The target is octanoyltransferase from Alphaproteobacteria.

Target sequence: MVEWIISSGLTAHADAVALMEDRVAQIHAGQAPEAVWLVEHPPLYTAGTSARPQDLLDARFPVHQTGRGGQYTYHGPGQRVAYVMLDLNRRGRDVRAFVGQLEGWVIDALASFGVSGQIREGRVGVWVPRPDKPPLPDGQMREDKIAAIGVKLRRWVSFHGIAVNVDPDLSHYGGIVPCGISGHGVTSLVDLGLPVGMADLDVALRQGFARTFG

Starting minibinder sequence: GNSDIEFPKGLTEDELEEFRDKAIERAEEDGLDDLADVLKDPNADWEIPLLADDMNGGDEYLTLDARSPSTGKRAVVELSSSTGLTMTLHKN

Backbone model:
């Protein structure tokens, strides 16, 4: 059984880290069930293990170092963060399969709102075509990231998880450099014109989780 | 060629073990004996940060982050699909 926890209000990043550290240790020891923990954060940046100092353009919000993979990302009100603490010793010790399940979970949840999320090789996360925006300089259709996926495994138990944009202040992404992707941006369910709230996404995530992870 | 270490296709337990073994071999070839010792420590505490949030896209990364409980030394091995292998030894 996977415990499903939803926190109201804004959760401090340090509290999230402390909870994950404690819960992952308990899961590994067989003393607590697996968990998915849904939160919102106050505005902040996180730096993954690959973050470079030059990619932080404007430290207008607190910056937290993390053990997840990747570079910088943004969390803030209107973005749903799901911390996913699963024991891959029980589910299969396959990193790519696990990341694929996280991607499929987000895509499944977005489909309930009529949004077709895309996976792109070499670009982790879930992307949405933007034919309503000017194409890239080479003529390719612009795509915007709507969800970020970043995890780490310790002894095959997962930390961190996914972040899905419902209605965050997208201008806050401007404080970090989108490294390696020319012209692609970010979007949200509300930026796509959908009347979707956080609670609507939470329902879709819970239902999609059951379909993806059982 | 430029690197004997290829990016693992499935990142299964067996493929991660093979990657670790090749990283040990490269560390020994490069004279990084303390780093190799951390990677070989059967009691090392391992983390695998996964590259899943890259708003700038491009590269896949595989990182093994190992800490030897007996020495406090930490070995970080990162393989980039485009730039190759980086190995760093940290002391605590």
């Amino acid at each position: 059984m996977v415990e499903w926890i939803i926190s109201s209000g804004l959760t401090a990043h340090a509290d999230a880290v402390a909870l994950m550290e404690d819960r992952v240790a308990q899961i590994h020891a067989g003393q607590a069930p697996e968990a998915v923990w849904l939160v919102e954060h106050p505005p902040l940046y996180t730096a993954g293990t690959s973050a470079r100092p030059q990619d932080l353009l404007d430290a207008r919000f607190p910056v937290h170092q993390t053990g997840r993979g990747g570079q910088y990302t943004y969390h803030g009100p209107g973005q749903r963060v799901a911390y996913v603490m699963l024991d891959l010793n029980r589910r299969g010790r396959d990193v790519r399969a696990f990341v694929g399940q996280l991607e499929g979970w987000v895509i499944d949840a977005l489909a309930s709102f009529g949004v077709s999320g895309q996976i792109r090789e070499g670009r982790v996360g879930v992307w949405v075509p933007r034919p309503d925006k000017p194409p890239l300089p080479d003529g390719q259709m612009r795509e915007d990231k709507i969800a970020a996926i970043g995890v780490k495994l310790r002894r095959w138990v997962s930390f961190h998880g996914i972040a899905v944009n419902v209605d965050p202040d997208l201008s806050h992404y401007g404080g970090i450099v989108p490294c390696g992707i020319s012209g692609h941006g970010v979007t949200s369910l509300v930026d796509l014109g959908l009347p979707v709230g956080m609670a609507d996404l939470d329902v879709a995530l819970r239902q999609g989780f059951a379909r993806t992870f059982g | 060629g430029n690197s004997d270490i290829e990016f693992p296709k499935g990142l299964t337990e067996d493929e991660l073990e093979e990657f670790r073994d090749k990283a040990i071999e490269r560390a020994e070839e490069d004279g990084l004996d303390d780093l190799a010792d951390v990677l070989k420590d059967p009691n090392a505490d391992w983390e695998i940060p996964l590259l899943a949030d890259d708003m700038n896209g491009g590269d896949e990364y595989l990182t093994l982050d190992a800490r030897s409980p007996s020495t406090g030394k930490r070995a970080v091995v990162e393989l980039s699909s485009s730039t190759g292998l980086t190995m760093t030894l940290h002391k605590n």

However plausible, the structures and binding effects described here were all computed, not measured.

## Trial 1: E60W

Binder loop residue E60 formed a salt bridge with target R96. With E60W, binding was predicted to be poorer. The variant could not be placed reliably on the target, perhaps because a bulky, neutral indole could not replace the charge pair.

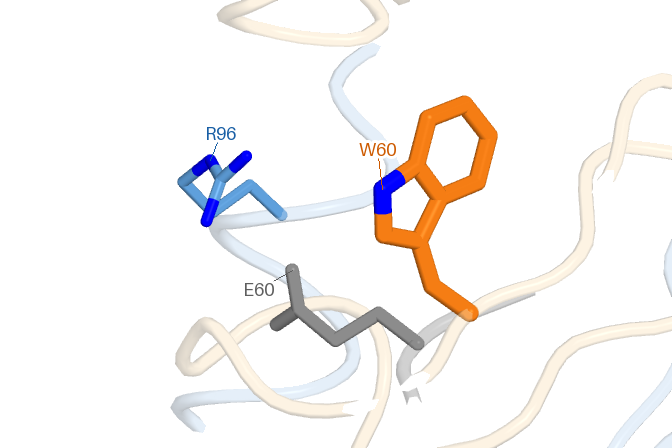
E60W near target R96, with the old side chain gray, the new one orange and target residues blue. Here and below, any dashes link polar atoms that lie close in one sampled model; the text follows the consensus of the predictions, so the two can differ.

## Trial 2: N56D

Binder loop residue N56 only grazed target Q71, V177 and P178. The substitution N56D roughly matched the parent sequence in predicted binding and was not kept. D56 made a backbone hydrogen bond with target G122, while binder P49 lost contact with target R68, possibly an even trade.

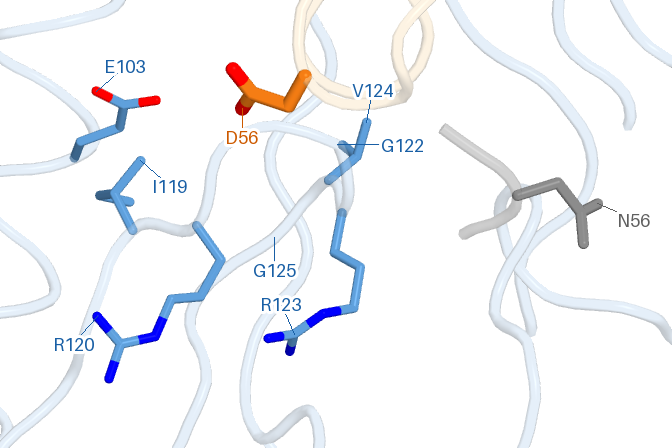
N56D near target G122, R123 and V124, with the old binder laid onto the new pose.

## Trial 3: D65E

D65, on the binder's second strand, had no steady contact with the target. When D65E was modelled, it came out ahead and became the parent sequence. The longer E65 had no lasting target contact either. Elsewhere, binder I48 gained packing against target W156, while binder P49 and M55 lost theirs against target R68 and Y173, respectively. These shifts did not clearly explain the gain.

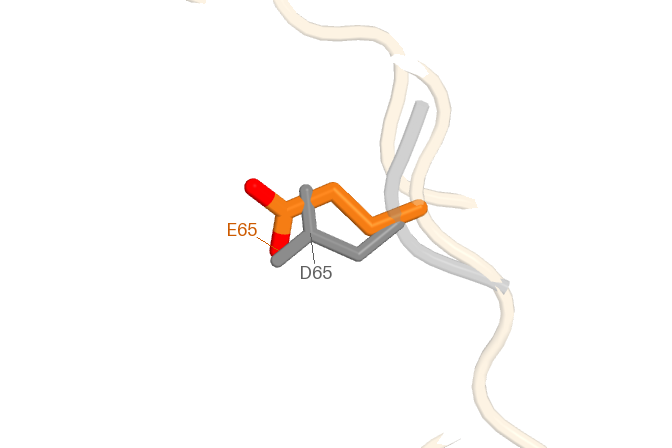
D65E, with no target residue close enough to be drawn.

## Trial 4: L11Y

Binder loop residue L11 lay against target V95 and R96 and shared a backbone hydrogen bond with that valine. L11Y was expected to weaken binding and was dropped. Y11 kept those contacts and added a hydrogen bond to target R96, and binder W46 gained a backbone bond with target R155. The contacts left the loss unexplained, though the site may suit a smaller, aliphatic side chain.

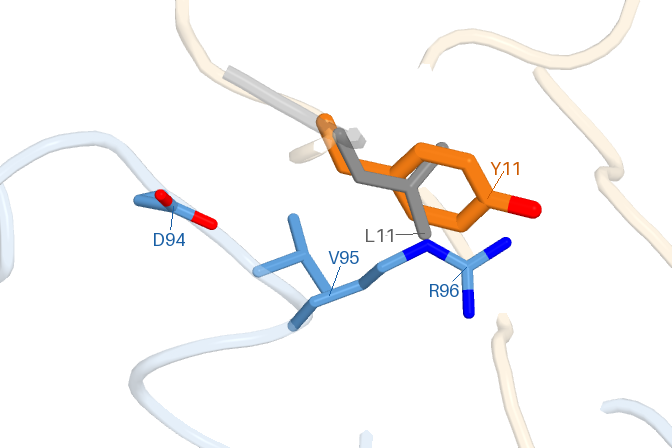
L11Y beside target D94, V95 and R96.

## Trial 5: L51G/M55D

L51, on the binder's first strand, rested against target V124, while binder loop residue M55 brushed target Q71, W127, K145, V177 and P178. L51G/M55D underperformed the parent sequence in the predictions and was discarded. No dependable pose emerged, and the effect of removing the leucine side chain could not be separated from that of adding a charge.

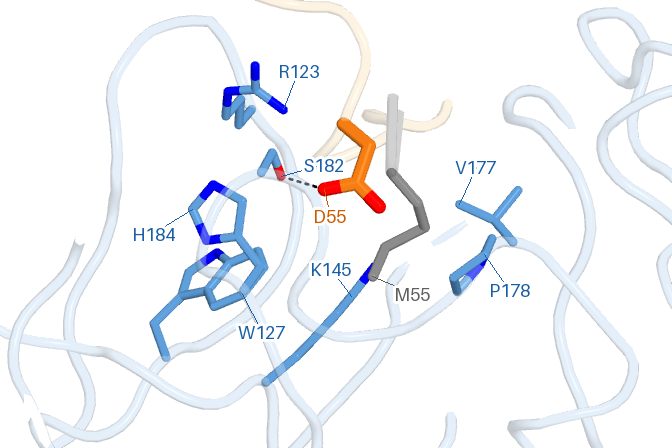
M55D near target W127, K145, V177 and P178.

## Trial 6: L16F

L16, on the binder's first helix, packed against target W156. Once modelled, L16F fell behind the parent sequence. Its placement was uncertain, but a rigid phenyl ring may have fitted poorly where leucine had met the tryptophan.

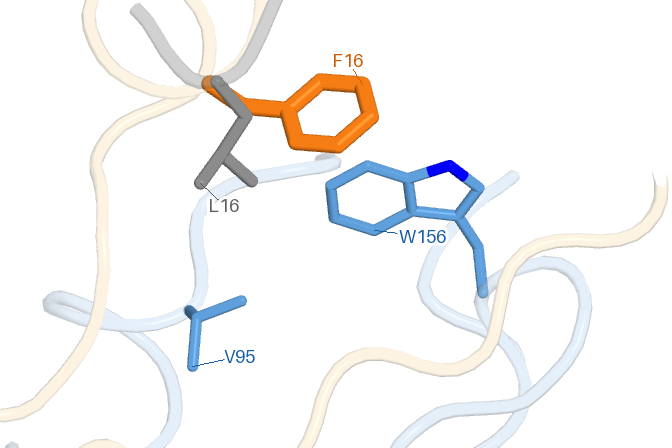
L16F beside target V95 and W156.

## Trial 7: L11I/L50F

Binder L11 touched target V95 and R96, and L50, on the binder's first strand, sat against target V95, V99 and V151. With L11I/L50F, predicted binding was comparable, so the parent sequence stayed. I11 kept the leucine's contacts and added a hydrogen bond from its backbone to target D94. F50 touched target V95 and V99 and made a backbone bond with target V151. Both side chains remained hydrophobic, which probably suited this valine-rich surface.

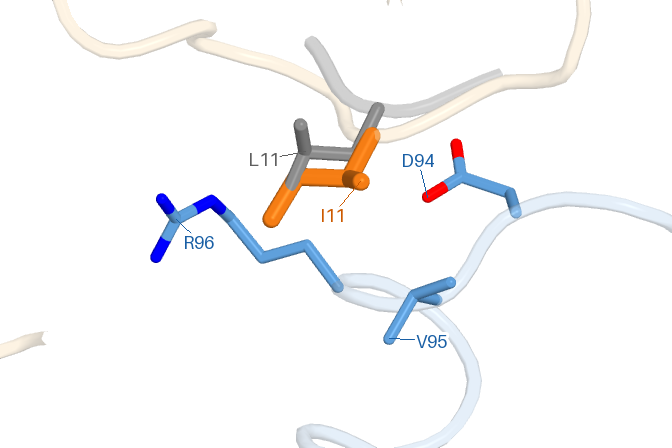
L11I beside target D94, V95 and R96.

## Trial 8: L16M/D45A

Binder L16 leaned on target W156, and D45, on the binder's first strand, formed a salt bridge with target R155. In computed binding, L16M/D45A fell far short of the parent sequence. No trustworthy pose was found. Alanine could not keep the salt bridge, and flexible methionine may have packed less well, but neither substitution was tested alone.

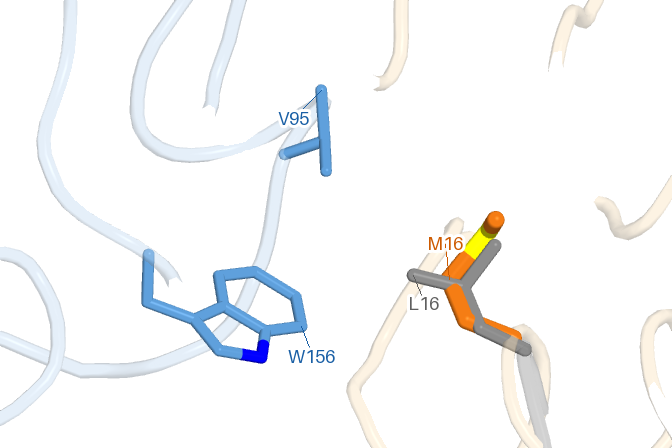
L16M beside target V95 and W156.

## Trial 9: L50K

Binder L50 occupied the hydrophobic patch formed by target V95, V99 and V151. L50K came out far behind the parent sequence in the predictions. The variant had no convincing placement, plausibly because burying a charged amine among valines means shedding water with little in return.

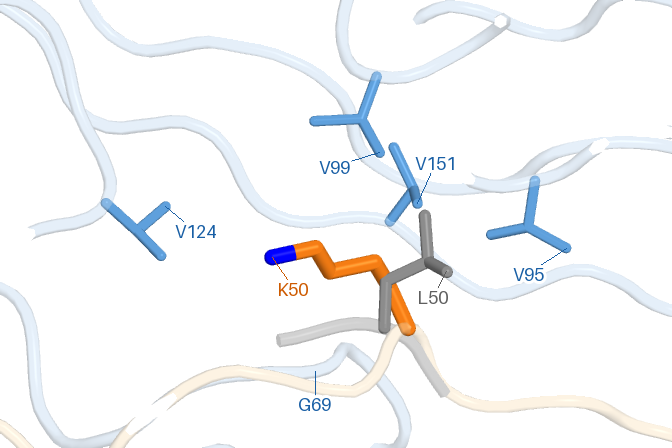
L50K among target V95, V99 and V151.

## Trial 10: I48L/A52S

Binder strand residue I48 made a backbone hydrogen bond with target L153 and touched target W156. Binder loop residue A52 skimmed target G69, V124, I149 and G150. Binding with I48L/A52S was expected to be similar, and the pair was not adopted. L48 kept both contacts and added packing against target L153, while S52 remained marginal. Small gains elsewhere came with lost contact between binder P49 and target T49. These conservative substitutions seemed to preserve the strand pairing.

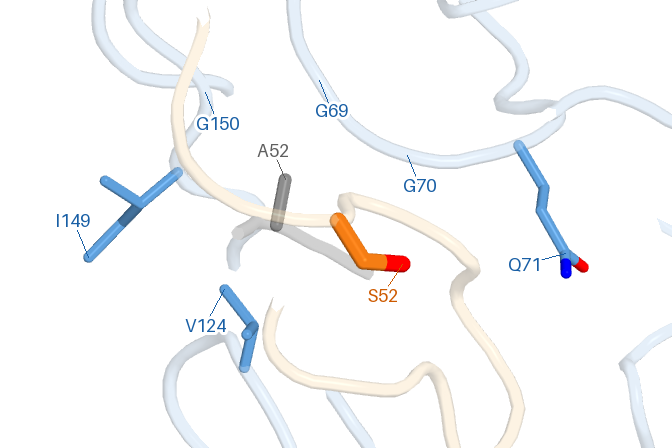
A52S near target G69, V124, I149 and G150.

## Trial 11: I48L/D53P

Binder I48 again started against target L153 and W156, while binder loop residue D53 lightly touched target G70 through T73, V124, K145 and I149. I48L/D53P was predicted to underperform the parent sequence. Its pose was unresolved. Because I48L had been tolerated alongside A52S, proline was the likelier cause, as it restricts the backbone and removes an amide hydrogen.

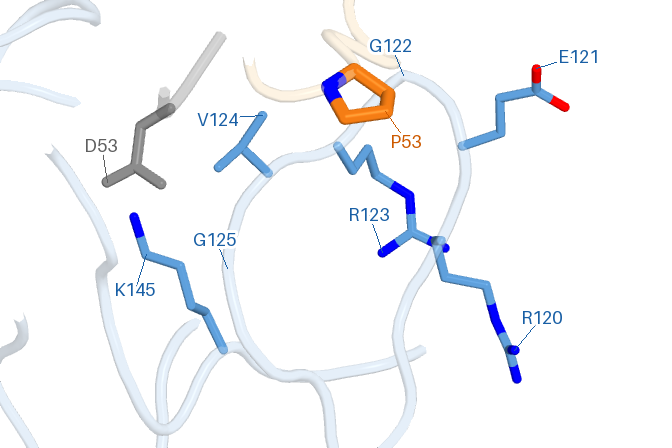
D53P near target R123, V124 and K145, with the variant laid onto the earlier design's pose.

## Trial 12: P49W/G57D

P49, on the binder's first strand, packed against target T49, and binder loop residue G57 scarcely reached target G122. When modelled, P49W/G57D came out ahead, and both substitutions joined D65E in the parent sequence.

W49 hydrogen-bonded to the backbone of target G67 and spread across target G67, R68, V151, K152 and H160, whereas D57 had no steady target contact. Binder P8, L51 and E60 gained contacts with target R96, R68 and V124, respectively, and binder I48 lost its packing against target W156. The indole's broad face and hydrogen bond donor offered the likeliest explanation, although its effect was not isolated.

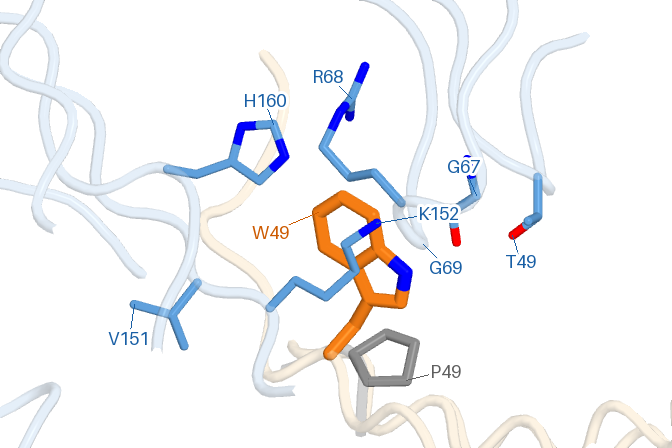
P49W among target T49, G67, R68, K152 and H160.

## Trial 13: D54Q

Binder loop residue D54 lay against target G70 and Q71, hydrogen-bonded to the latter's backbone, and used its own backbone to bond with target K145. With D54Q, binding was predicted to be far poorer. The variant could not be positioned with confidence. A short, negative side chain may have been needed to fit this loop close to the target's lysine.

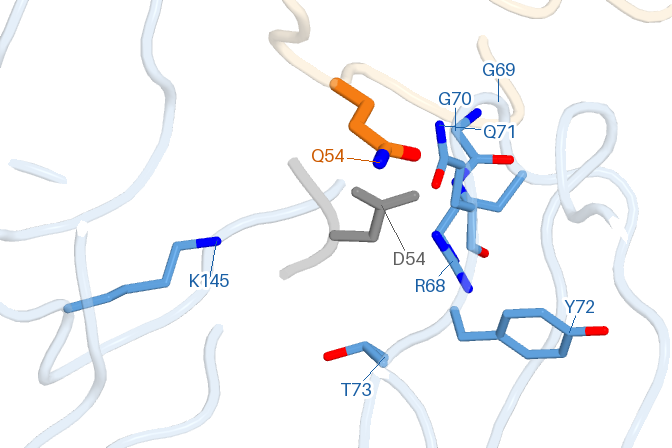
D54Q near target G70, Q71 and K145, with the variant laid onto the earlier design's pose.

## Trial 14: L51G

Binder strand residue L51 now rested against target R68. L51G alone outperformed the parent sequence by a wide predicted margin and was carried forward.

G51 only brushed target V124, I149 and G150, but binder D53 gained packing against target G70 and Q71 and a hydrogen bond to the latter's backbone. Binder M55 lost contact with target V186. Glycine's small size and flexibility probably let the following loop settle against the target. This cast suspicion on M55D in trial 5, although the parent sequence had also changed since then.

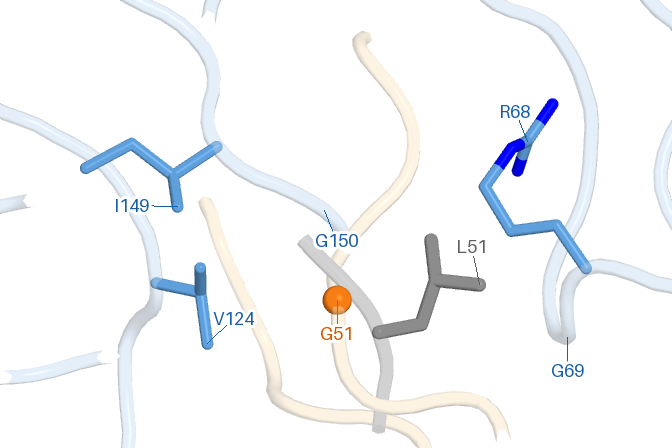
L51G near target R68, V124, I149 and G150.

## Trial 15: E13Q

E13, on the binder's first helix, packed against target R93 and W156 and made both a salt bridge and a backbone hydrogen bond with that arginine. In the predictions, E13Q came out level with the parent sequence and was not retained. Q13 kept the packing and backbone bond and replaced the salt bridge with a hydrogen bond, while binder M55 gained contact with target V177. The charge thus appeared dispensable here.

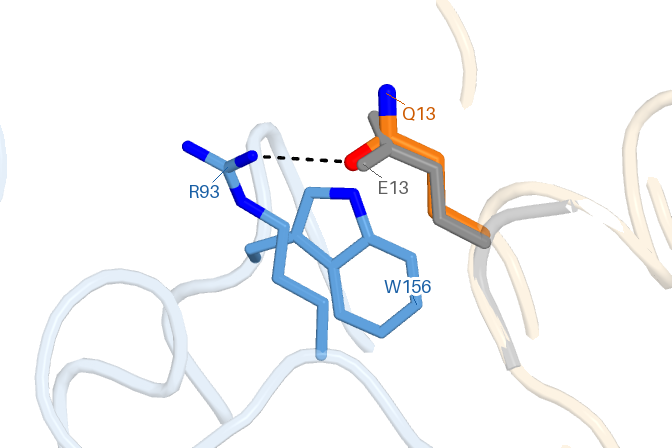
E13Q beside target R93 and W156.

## Trial 16: D53S

Binder D53 now lay against target G70 and Q71, with hydrogen bonds to target Q71 and K145. With D53S, computed binding was comparable, and the parent sequence stood. S53 kept both bonds, added another to target Q71 and packed against target Q71 and Y72. Binder D54 and Y61 gained hydrogen bonds to target T73 and Q71, respectively. A small polar side chain seemed sufficient.

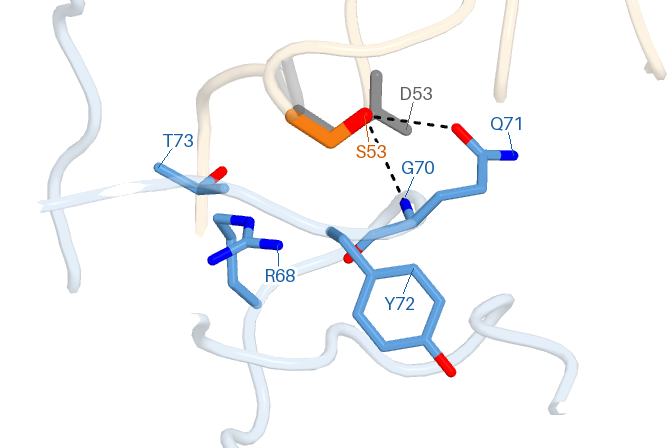
D53S beside target G70, Q71 and Y72.

## Trial 17: G58N

Binder loop residue G58 shared a backbone hydrogen bond with target V124. G58N underperformed the parent sequence in predicted binding and was set aside. N58 packed against target R123 and W127 but lost that bond. Binder I48 gained packing against target L153, while binder E47, N56 and E60 lost contacts with target K152, Q71 and G122, respectively. Adding a side chain probably displaced a closely fitted loop.

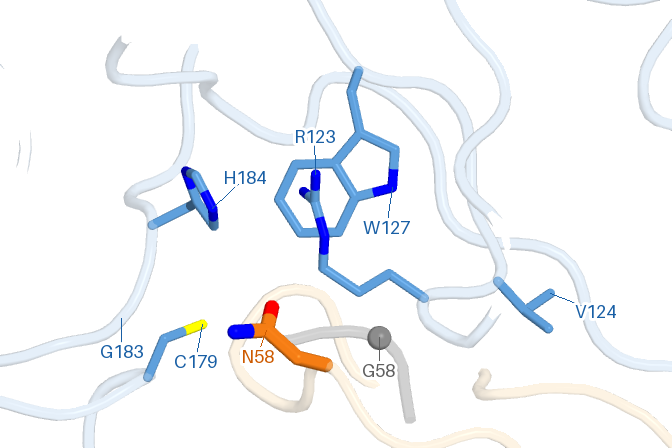
G58N near target R123, V124 and W127.

## The final design

The best design came from trial 14 and carried P49W/L51G/G57D/D65E. It was predicted to bind far better than the starting minibinder, with a confidently modelled interface.

Final sequence: GNSDIEFPKGLTEDELEEFRDKAIERAEEDGLDDLADVLKDPNADWEIWLGADDMNDGDEYLTLEARSPSTGKRAVVELSSSTGLTMTLHKN

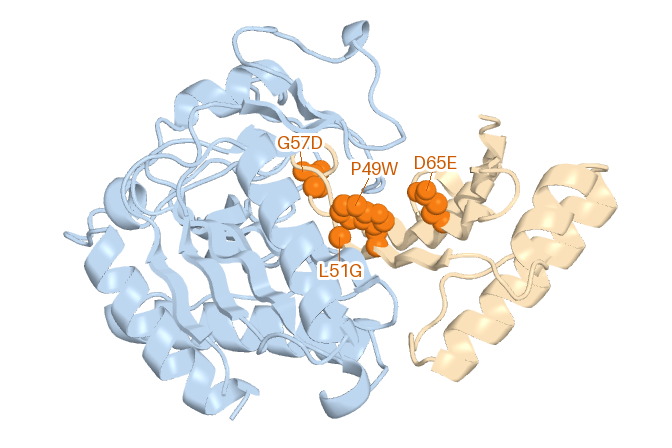
The final complex, with the target pale blue, the binder pale orange and side chains that differ from the start as orange spheres.

## What the target wanted from a binder

The predictions favored a binder strand paired with the backbone of target V151 and L153. Along it, they favored an aliphatic residue at 48, tryptophan at 49 (introduced with G57D) and a hydrophobic residue at 50 facing the target's valines. Acidic binder residues D45, E47 and E60 complemented target R155, K152 with R154, and R96, respectively. Aliphatic side chains suited binder positions 11 and 16, while position 13 accepted glutamate or glutamine.

In and just before the binder loop that followed the strand, the predictions favored glycine at 51 and 58, a small polar residue at 53 and aspartate at 54. In the final model, binder D54 formed a salt bridge with target K145, binder M55 lay against target Q71, Y72 and I176, and binder D57 reached target R123 and H184.

The predictions argued against lysine at binder position 50, glutamine at 54, asparagine at 58 and the aromatic residues tried at 11, 16 and 60. With less certainty, because they were tested only in pairs, they also disfavored D53P, M55D and L16M/D45A.